A methionine on a strand of the target, a FeoA family protein from Sediminispirochaeta, lay at the centre of the binding site. The starting design, a 93-residue minibinder, paired its own strand with this one and set its helices against the surrounding surface. All structures and outcomes described here were computed, and none was confirmed by experiment.

Target sequence: MHNTFAMKFGLDRGRRHMFHGHGHRNHHCQEMGSVVLSGVDAGSSVRVVCLFGGQDAKRKLLDMGLVPGELLKVVQNDSDGPLLLQVQGSRLMIGRGLADKIRVAAA

Starting binder sequence: SPATVKDVEKLFAELKAVQDAFLALGKRSKKDKQISKKASLKIVKKLVKALKELVKTNPEAKPYEREPKGWYKLFKLLKNDENVILLFDFDAD

The two are predicted to dock like this:
Amino acid sequence: MHNTFAMKFGLDRGRRHMFHGHGHRNHHCQEMGSVVLSGVDAGSSVRVVCLFGGQDAKRKLLDMGLVPGELLKVVQNDSDGPLLLQVQGSRLMIGRGLADKIRVAAA
Amino acid sequence: SPATVKDVEKLFAELKAVQDAFLALGKRSKKDKQISKKASLKIVKKLVKALKELVKTNPEAKPYEREPKGWYKLFKLLKNDENVILLFDFDAD
Repeated sequence: MHNTFAMKFGLDRGRRHMFHGHGHRNHHCQEMGSVVLSGVDAGSSVRVVCLFGGQDAKRKLLDMGLVPGELLKVVQNDSDGPLLLQVQGSRLMIGRGLADKIRVAAA
Repeated sequence: SPATVKDVEKLFAELKAVQDAFLALGKRSKKDKQISKKASLKIVKKLVKALKELVKTNPEAKPYEREPKGWYKLFKLLKNDENVILLFDFDAD
């Protein structure tokens, strides 16, 4: 049985599961040496390689400027909390569930 | 009085509504970002208090015992950064 409030709204929602290697079938994300954004240390500058997950999640990310090729700076990333990103002229705070859906490479 | 699961669910629904309204804007001005952030801050402040009470008083909330700390950290970041925008995966699937 699903716990409805944890399934919908937790900061740690989405569970830590790793899309290693073949998480994106037919995407060349793996060829770029990309990693999942949620694992990138604070202080790093990275570039978006690809997005995955549901269409609604992808659309939200794209609307906020997290498109392939976009430069990000990870301002803060604690292992158990949201990520704080610098994207263009805005600071964007995202949950780990969304960060798990973004693959990035070194800028 | 002690917070309930329904109280927490209502606060999450309110936070989702703020995000959805912000994302539905065609152009998002600096003022729109500030309004959205201010509304989010009020809700997150209530959410921190509600989650703290819920995990303290409801044994079924034990799997979520770390949530109050995470939301409090988010509250502090929102309070201290005038240009931050929140984006949550309210439907991760």

Each round edited the parent sequence, meaning the best binder obtained up to that point.

## Round 1

Glu67Val, Val84Asp and Asp89Phe were introduced together. Binder Glu67, in helix 3, had touched target Gly10 and hydrogen-bonded to the Leu11 backbone, while strand residue Val84 lay against target Arg91 and Met93. Loop residue Asp89 had contacted target Leu98 and formed a salt bridge with Lys101.

Relative to the parent sequence, predicted binding deteriorated. The variant could not be placed reliably on the target. Lost polar contacts or a carboxylate beside target Met93 may have been responsible.

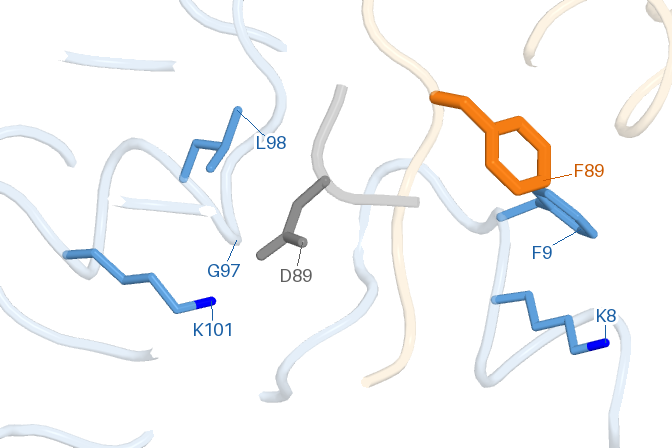
Asp89Phe overlaid on the parent pose, with the old side chain gray, the new one orange, and target residues including Leu98 and Lys101 blue. Dashes in these pictures mark polar contacts in a single prediction; only those that persist from model to model count as bonds in the text.

## Round 2

Val5Ser in helix 1 and Tyr64Arg in helix 3 replaced residues that had rested against target Phe5. Binder Tyr64 had also touched target Ala6 and hydrogen-bonded to Asn3.

The edits left the predicted stability of the complex about unchanged and were not kept. Neither new residue held a steady contact. The pose shifted, separating binder Phe12 from target Phe9 and binder Glu67 from target Gly10 and Leu11, while binder Leu87 reached target Leu92. The lost contacts were apparently dispensable or compensated in this pose.

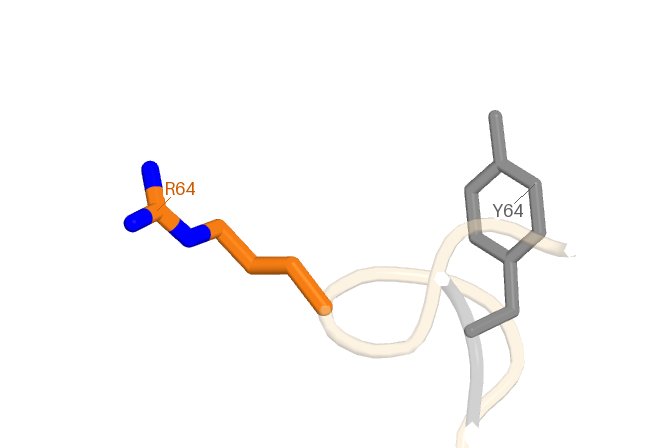
Tyr64Arg, with the old binder overlaid on the new pose and no target residue near enough to draw.

## Round 3

Asp81Ala, Leu87Arg and Asp89Glu altered the binder strand and its flanking loops. The aspartates had formed salt bridges with target Arg91 and Lys101, respectively. Binder Leu87 had nestled among target Lys60, Met64 and Leu98, its backbone hydrogen-bonded to those of Met93 and Gly95.

Predicted affinity fell sharply, and no dependable pose emerged. Arginine probably suited the largely nonpolar patch beside target Lys60 poorly, although its effect was not isolated.

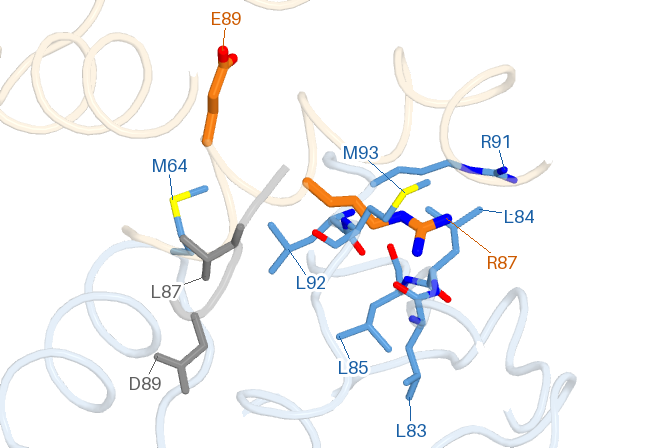
Leu87Arg and Asp89Glu on the parent pose, with target residues including Met64, Arg91 and Met93.

## Round 4

Glu67Asp shortened the side chain that had hydrogen-bonded to the target Leu11 backbone. Asp93Gln changed the binder's last residue, which had only grazed target Met7 and Gly54.

Computed binding deteriorated, and the arrangement of the chains became uncertain. Because aspartate preserved the charge, reach may have mattered at binder position 67, though the terminal edit could also have contributed.

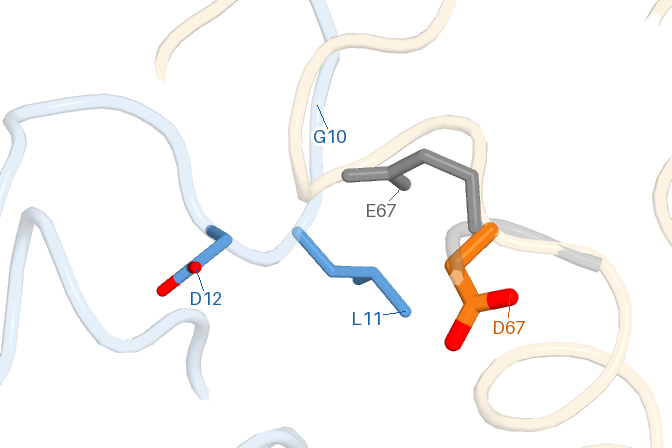
Glu67Asp on the parent pose, beside target Gly10, Leu11 and Asp12.

## Round 5

Lys33His, Leu74Gln and Ile85Tyr were combined. Binder Lys33, in helix 2, had hydrogen-bonded to target Ser90, and Leu74, in helix 3, had covered target Pro82 and Met93. Strand residue Ile85 had touched target Met64 and Leu92 while pairing with the Arg91 and Met93 backbones.

The edits were predicted to destabilize the complex severely, and new contacts could not be assigned. A polar amide on a nonpolar surface and a bulky ring on the paired strand were both plausible causes.

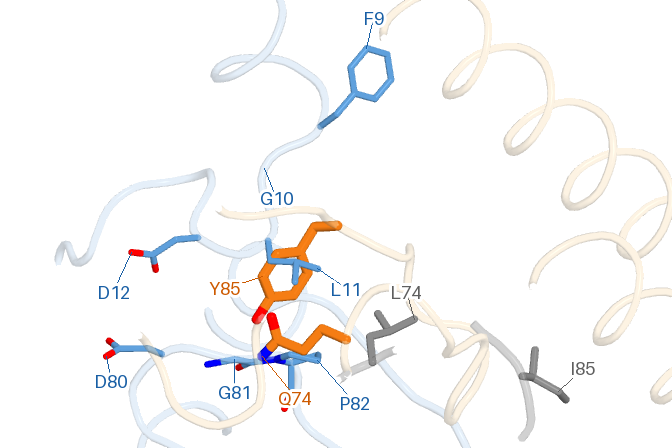
Ile85Tyr and Leu74Gln on the parent pose, with target residues including Leu11, Asp80 and Pro82.

## Round 6

Arg66Met, Leu74Tyr and Asp89Gln came next. Binder Arg66, in helix 3, had formed a salt bridge with target Asp80. Binder Leu74 had contacted target Pro82 and Met93, and binder Asp89 had paired with target Lys101.

Expected affinity dropped far below that of the parent sequence, with no trustworthy pose. Neutralizing the charged residues presumably cost their salt bridges, and tyrosine may have fitted poorly in the space leucine had filled.

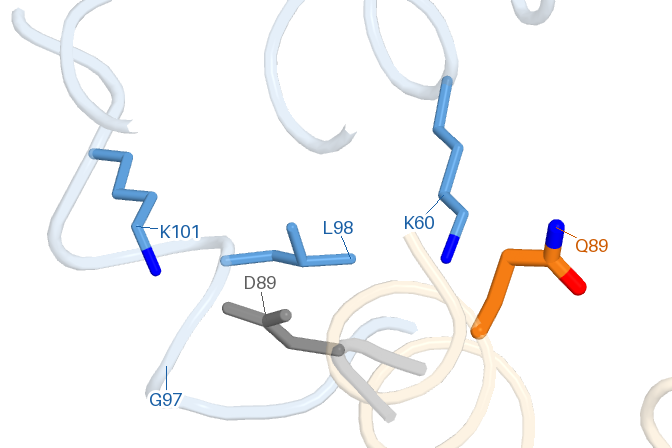
Asp89Gln on the parent pose, near target Lys60, Gly97, Leu98 and Lys101.

## Round 7

Tyr64Leu, Leu74Thr and Leu77Ile all lay in helix 3. The original residues had contacted target Asn3, Phe5 and Ala6; Pro82 and Met93; and Gln76 and Met93, respectively.

Modelled binding deteriorated greatly, and the binder's placement was unresolved. Threonine and isoleucine branch at the beta carbon and favor helices less than leucine does, so they may have disturbed the surface facing target Met93.

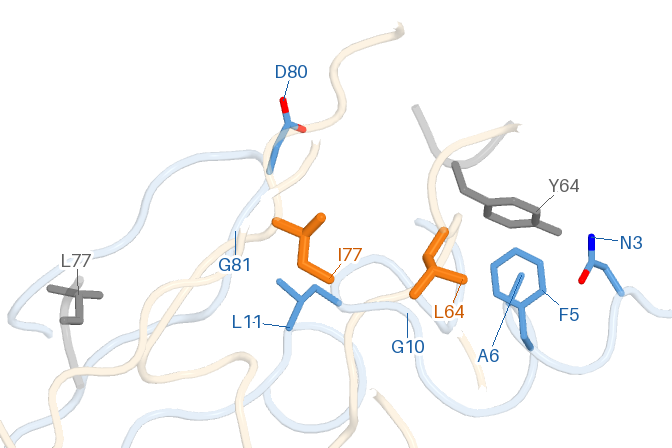
Tyr64Leu and Leu77Ile on the parent pose, with target residues including Asn3, Phe5 and Asp80.

## Round 8

Glu67Gln and Asp89Arg replaced acidic residues that had engaged the target Leu11 backbone and the target Lys101 side chain, respectively.

The pair strongly destabilized the predicted complex, leaving no reliable geometry. Arginine may have been repelled by target Lys101. However, every variant altered at either binder position had fared worse, even with charge conserved, so shape might also have mattered.

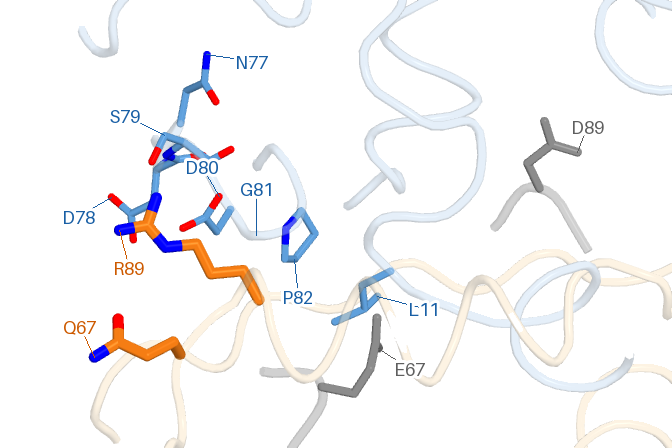
Asp89Arg and Glu67Gln on the parent pose, with target residues including Leu11, Asp78 and Asp80.

## Round 9

Asp81Glu lengthened the loop residue that had formed a salt bridge with target Arg91. Ile85Val trimmed the strand residue lying against target Met64 and Leu92.

Predicted affinity rose, and both edits entered the parent sequence. Binder Glu81 retained the salt bridge and also reached target Leu84, while binder Val85 preserved the packing and backbone pairing of isoleucine. Binder Leu78 gained contact with target Met93. The longer acid and smaller strand residue may together have allowed closer seating, but their contributions were not separated.

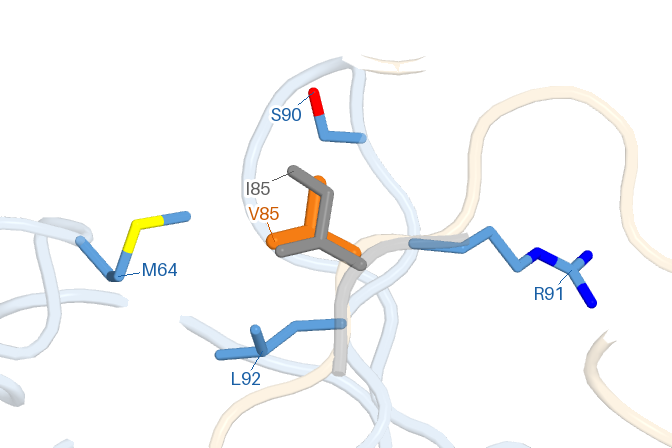
Ile85Val beside target Met64, Ser90, Arg91 and Leu92.

## Round 10

Gln19Arg changed a helix 1 residue that had brushed target Lys60. Arg28Tyr replaced a loop residue that had held target Asp63 through packing, a salt bridge and a hydrogen bond to its backbone.

Relative to the new parent sequence, predicted binding deteriorated markedly. No credible pose was obtained. Tyrosine could not supply the charge pairing, and arginine near target Lys60 may have added repulsion.

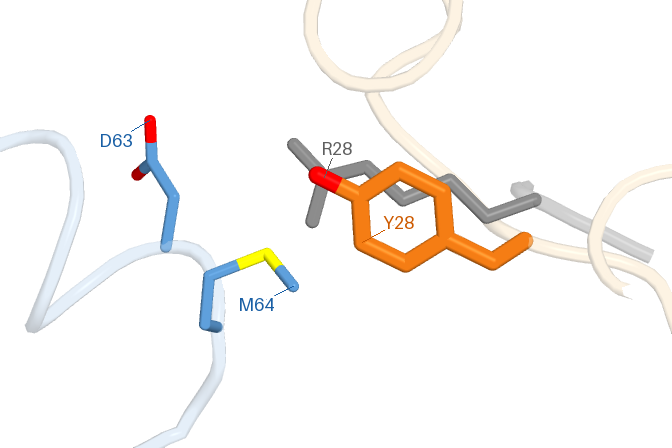
Arg28Tyr beside target Asp63 and Met64.

## Round 11

Phe12Gln, Leu54Ile and Glu60Gln placed an edit in each helix. The original residues had touched target Phe9, Phe5 and His2, respectively.

The edits greatly destabilized the modelled complex, whose contacts could no longer be read. Binder Phe12 had lost its target contact without penalty in round 2, so disturbed packing within the binder or around target Phe5 seemed a likelier explanation than that loss alone.

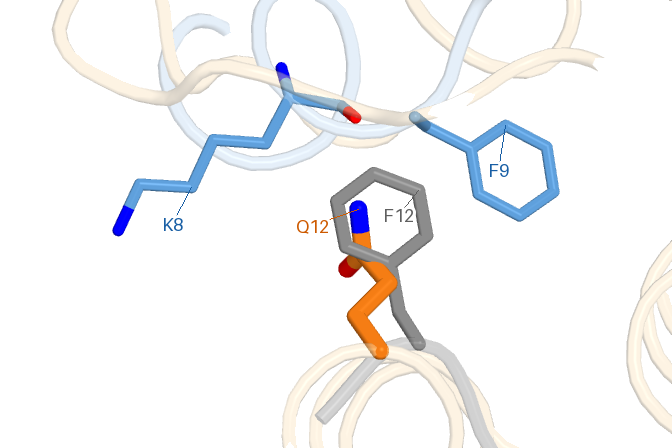
Phe12Gln on the parent pose, near target Lys8 and Phe9.

## Round 12

Ala13Asp, Lys37Phe and Phe75Met lay in helices 1, 2 and 3, respectively. None of the original residues had maintained contact with the target.

Predicted affinity rose substantially, and all three edits were carried forward. Binder Met75 settled against target Met93, which binder Phe37 touched lightly, while Asp13 made no lasting target contact. The pose shifted, bringing binder Val8, Phe12 and Leu51 onto target Phe5. Binder Phe22 left target Met64, and the hydrogen bonds from binder Arg28 and Lys33 to target Asp63 and Ser90 were lost.

Fuller nonpolar enclosure of target Met93 and Phe5 probably outweighed these losses. The flexible methionine and new aromatic ring may have repacked the helices, but no single edit could be credited.

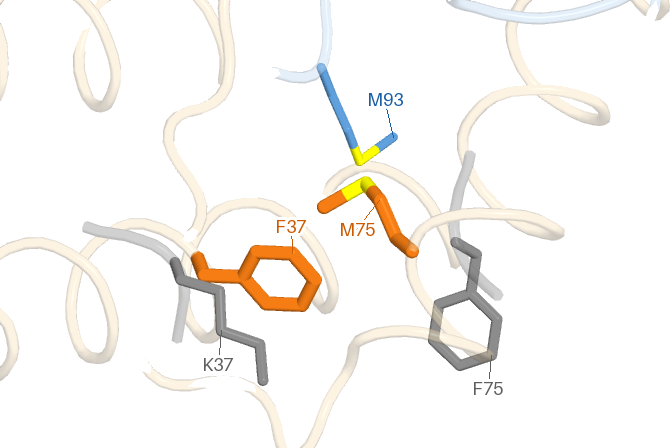
Phe75Met and Lys37Phe with target Met93.

## Round 13

Lys33Asn altered a residue that now only skimmed target Ser90. Leu86Phe enlarged a strand residue resting on target Met93.

Computed binding deteriorated relative to the parent sequence. Binder Asn33 had no persistent target partner, whereas Phe86 remained on target Met93. Binder Val85 regained contact with target Met64, but binder Leu87 lost target Ile94, and the salt bridge from binder Asp91 to target Lys60 disappeared. The larger ring may have displaced the strand and the loop beyond it.

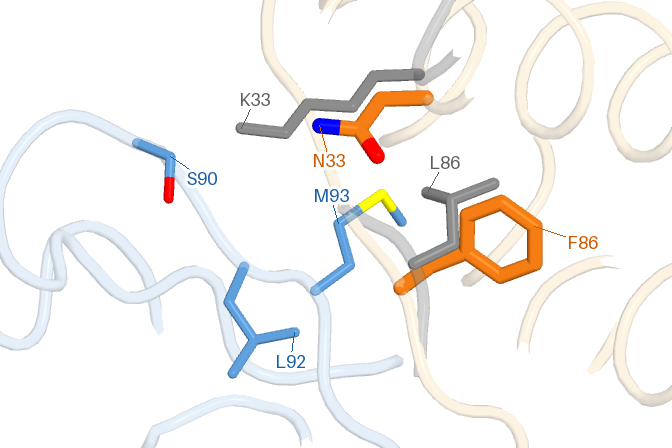
Leu86Phe and Lys33Asn with target Ser90, Leu92 and Met93.

## Round 14

Val5Leu, Glu9Phe and Tyr64Ser faced the target's N-terminal segment. Binder Val5 had touched target Phe5, and binder Glu9 had contacted target Thr4 and Phe5, hydrogen-bonding to the latter's backbone. Binder Tyr64 now lay against target Lys8 and Phe9 and hydrogen-bonded to their backbones.

The combination was predicted to destabilize the complex heavily and gave no settled pose. Loss of these hydrogen bonds was a plausible cause. Replacement of binder Tyr64 had been tolerated in round 2, but its contacts had since changed.

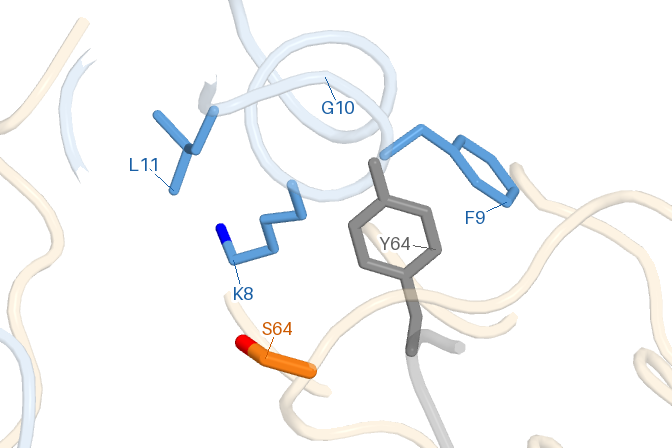
Tyr64Ser on the parent pose, near target Lys8, Phe9, Gly10 and Leu11.

## Round 15

Val84Phe enlarged a strand residue touching target Met93. Asp89Ala truncated a side chain that now lay along target Gly95, Gly97 and Leu98 and hydrogen-bonded to the Arg96 and Gly97 backbones.

Expected affinity fell steeply, and the interface could not be defined. Aspartate suits the exposed backbone amides at the start of a helix, an interaction alanine presumably forfeited. Phenylalanine may also have crowded target Met93.

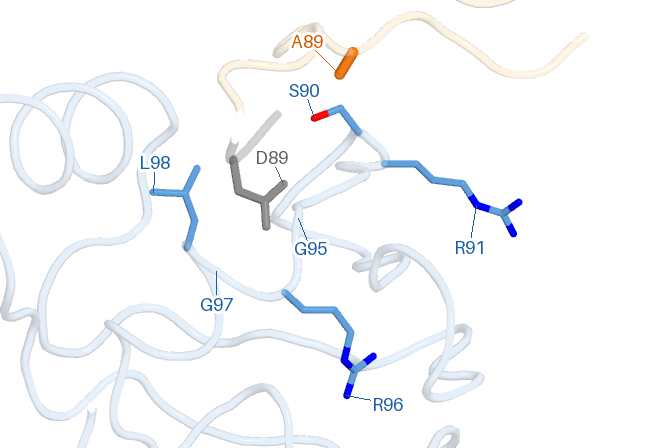
Asp89Ala on the parent pose, with target residues including Gly95, Arg96, Gly97 and Leu98.

## Round 16

Glu9Lys reversed the charge of the residue hydrogen-bonded to the target Phe5 backbone. Leu87Lys replaced the leucine seated among target Lys60, Met64, Ile94 and Leu98.

Modelled binding deteriorated severely, without a dependable pose. As with arginine in round 3, a positive charge at binder position 87 was probably costly to bury. Lysine at binder position 9 could also no longer accept a hydrogen bond through its side chain.

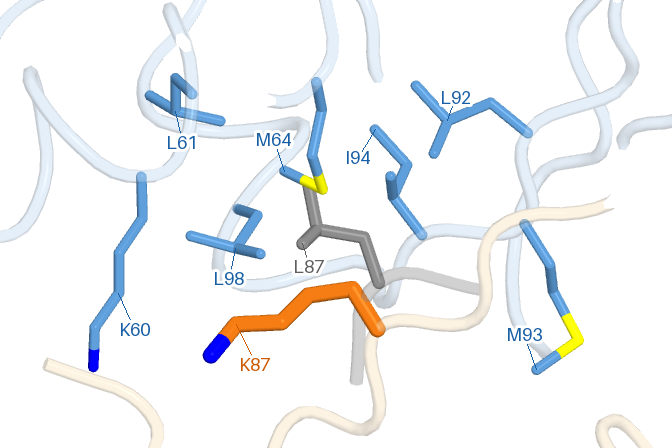
Leu87Lys among target residues including Lys60, Met64, Ile94 and Leu98.

## Round 17

Val5Phe, Glu9His and Leu23Lys all lay in helix 1. Binder Val5 and Glu9 had engaged target Phe5, while binder Leu23 had leaned on target Lys60 and Met64.

The edits strongly destabilized the computed complex, and its geometry was uncertain. Crowding around target Phe5, loss of the glutamate's hydrogen bond, or a positive charge beside target Lys60 could each have contributed.

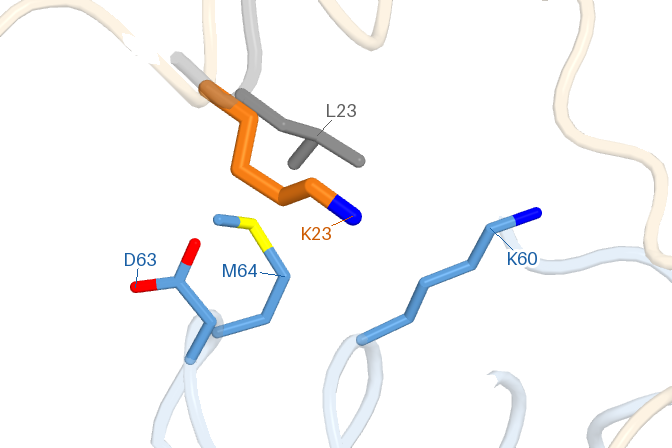
Leu23Lys on the parent pose, near target Lys60, Asp63 and Met64.

## Final design and interface preferences

The best design arose in round 12 and carried Ala13Asp, Lys37Phe, Phe75Met, Asp81Glu and Ile85Val. Its predicted binding was far better than that of the starting design, and its interface was modelled with confidence.

Final binder sequence: SPATVKDVEKLFDELKAVQDAFLALGKRSKKDKQISFKASLKIVKKLVKALKELVKTNPEAKPYEREPKGWYKLMKLLKNEENVVLLFDFDAD

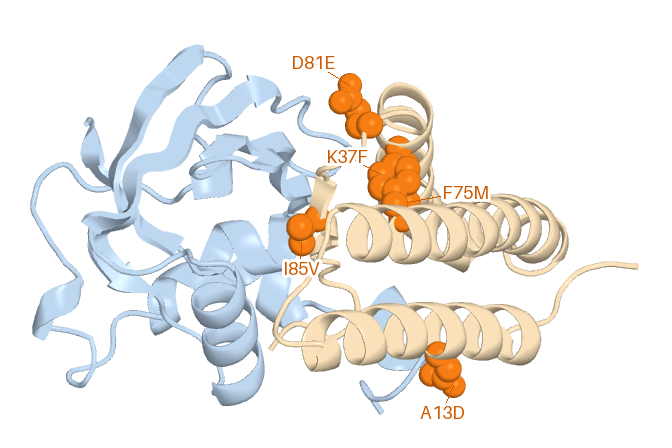
The whole final complex, with the target pale blue, the binder pale orange and side chains that differ from the start shown as orange spheres.

The predictions favored a binder strand paired through Val85 and Leu87 with the backbone of target Arg91, Met93 and Gly95. They also favored nonpolar enclosure of target Met93 by binder Trp71, Leu74, Met75, Leu78, Val84 and Leu86, and of target Phe5 by binder Val5, Val8, Phe12, Leu51 and Leu54. Leucines at binder positions 23 and 87 suited the patch around target Met64.

Around this core, the preferred design offered Glu9, Tyr64 and Asp89 as hydrogen-bond partners for the target backbone. Binder Arg28, Arg66 and Asp91 formed salt bridges with target Asp63, Asp80 and Lys60, respectively.

Because edits were always combined, preferences at individual positions remained inferences. With that limit, the predictions favored keeping binder Leu74 and the acids at positions 9 and 89, and avoiding both aromatic rings at strand positions 84 to 86 and positive charges at positions 23 and 87.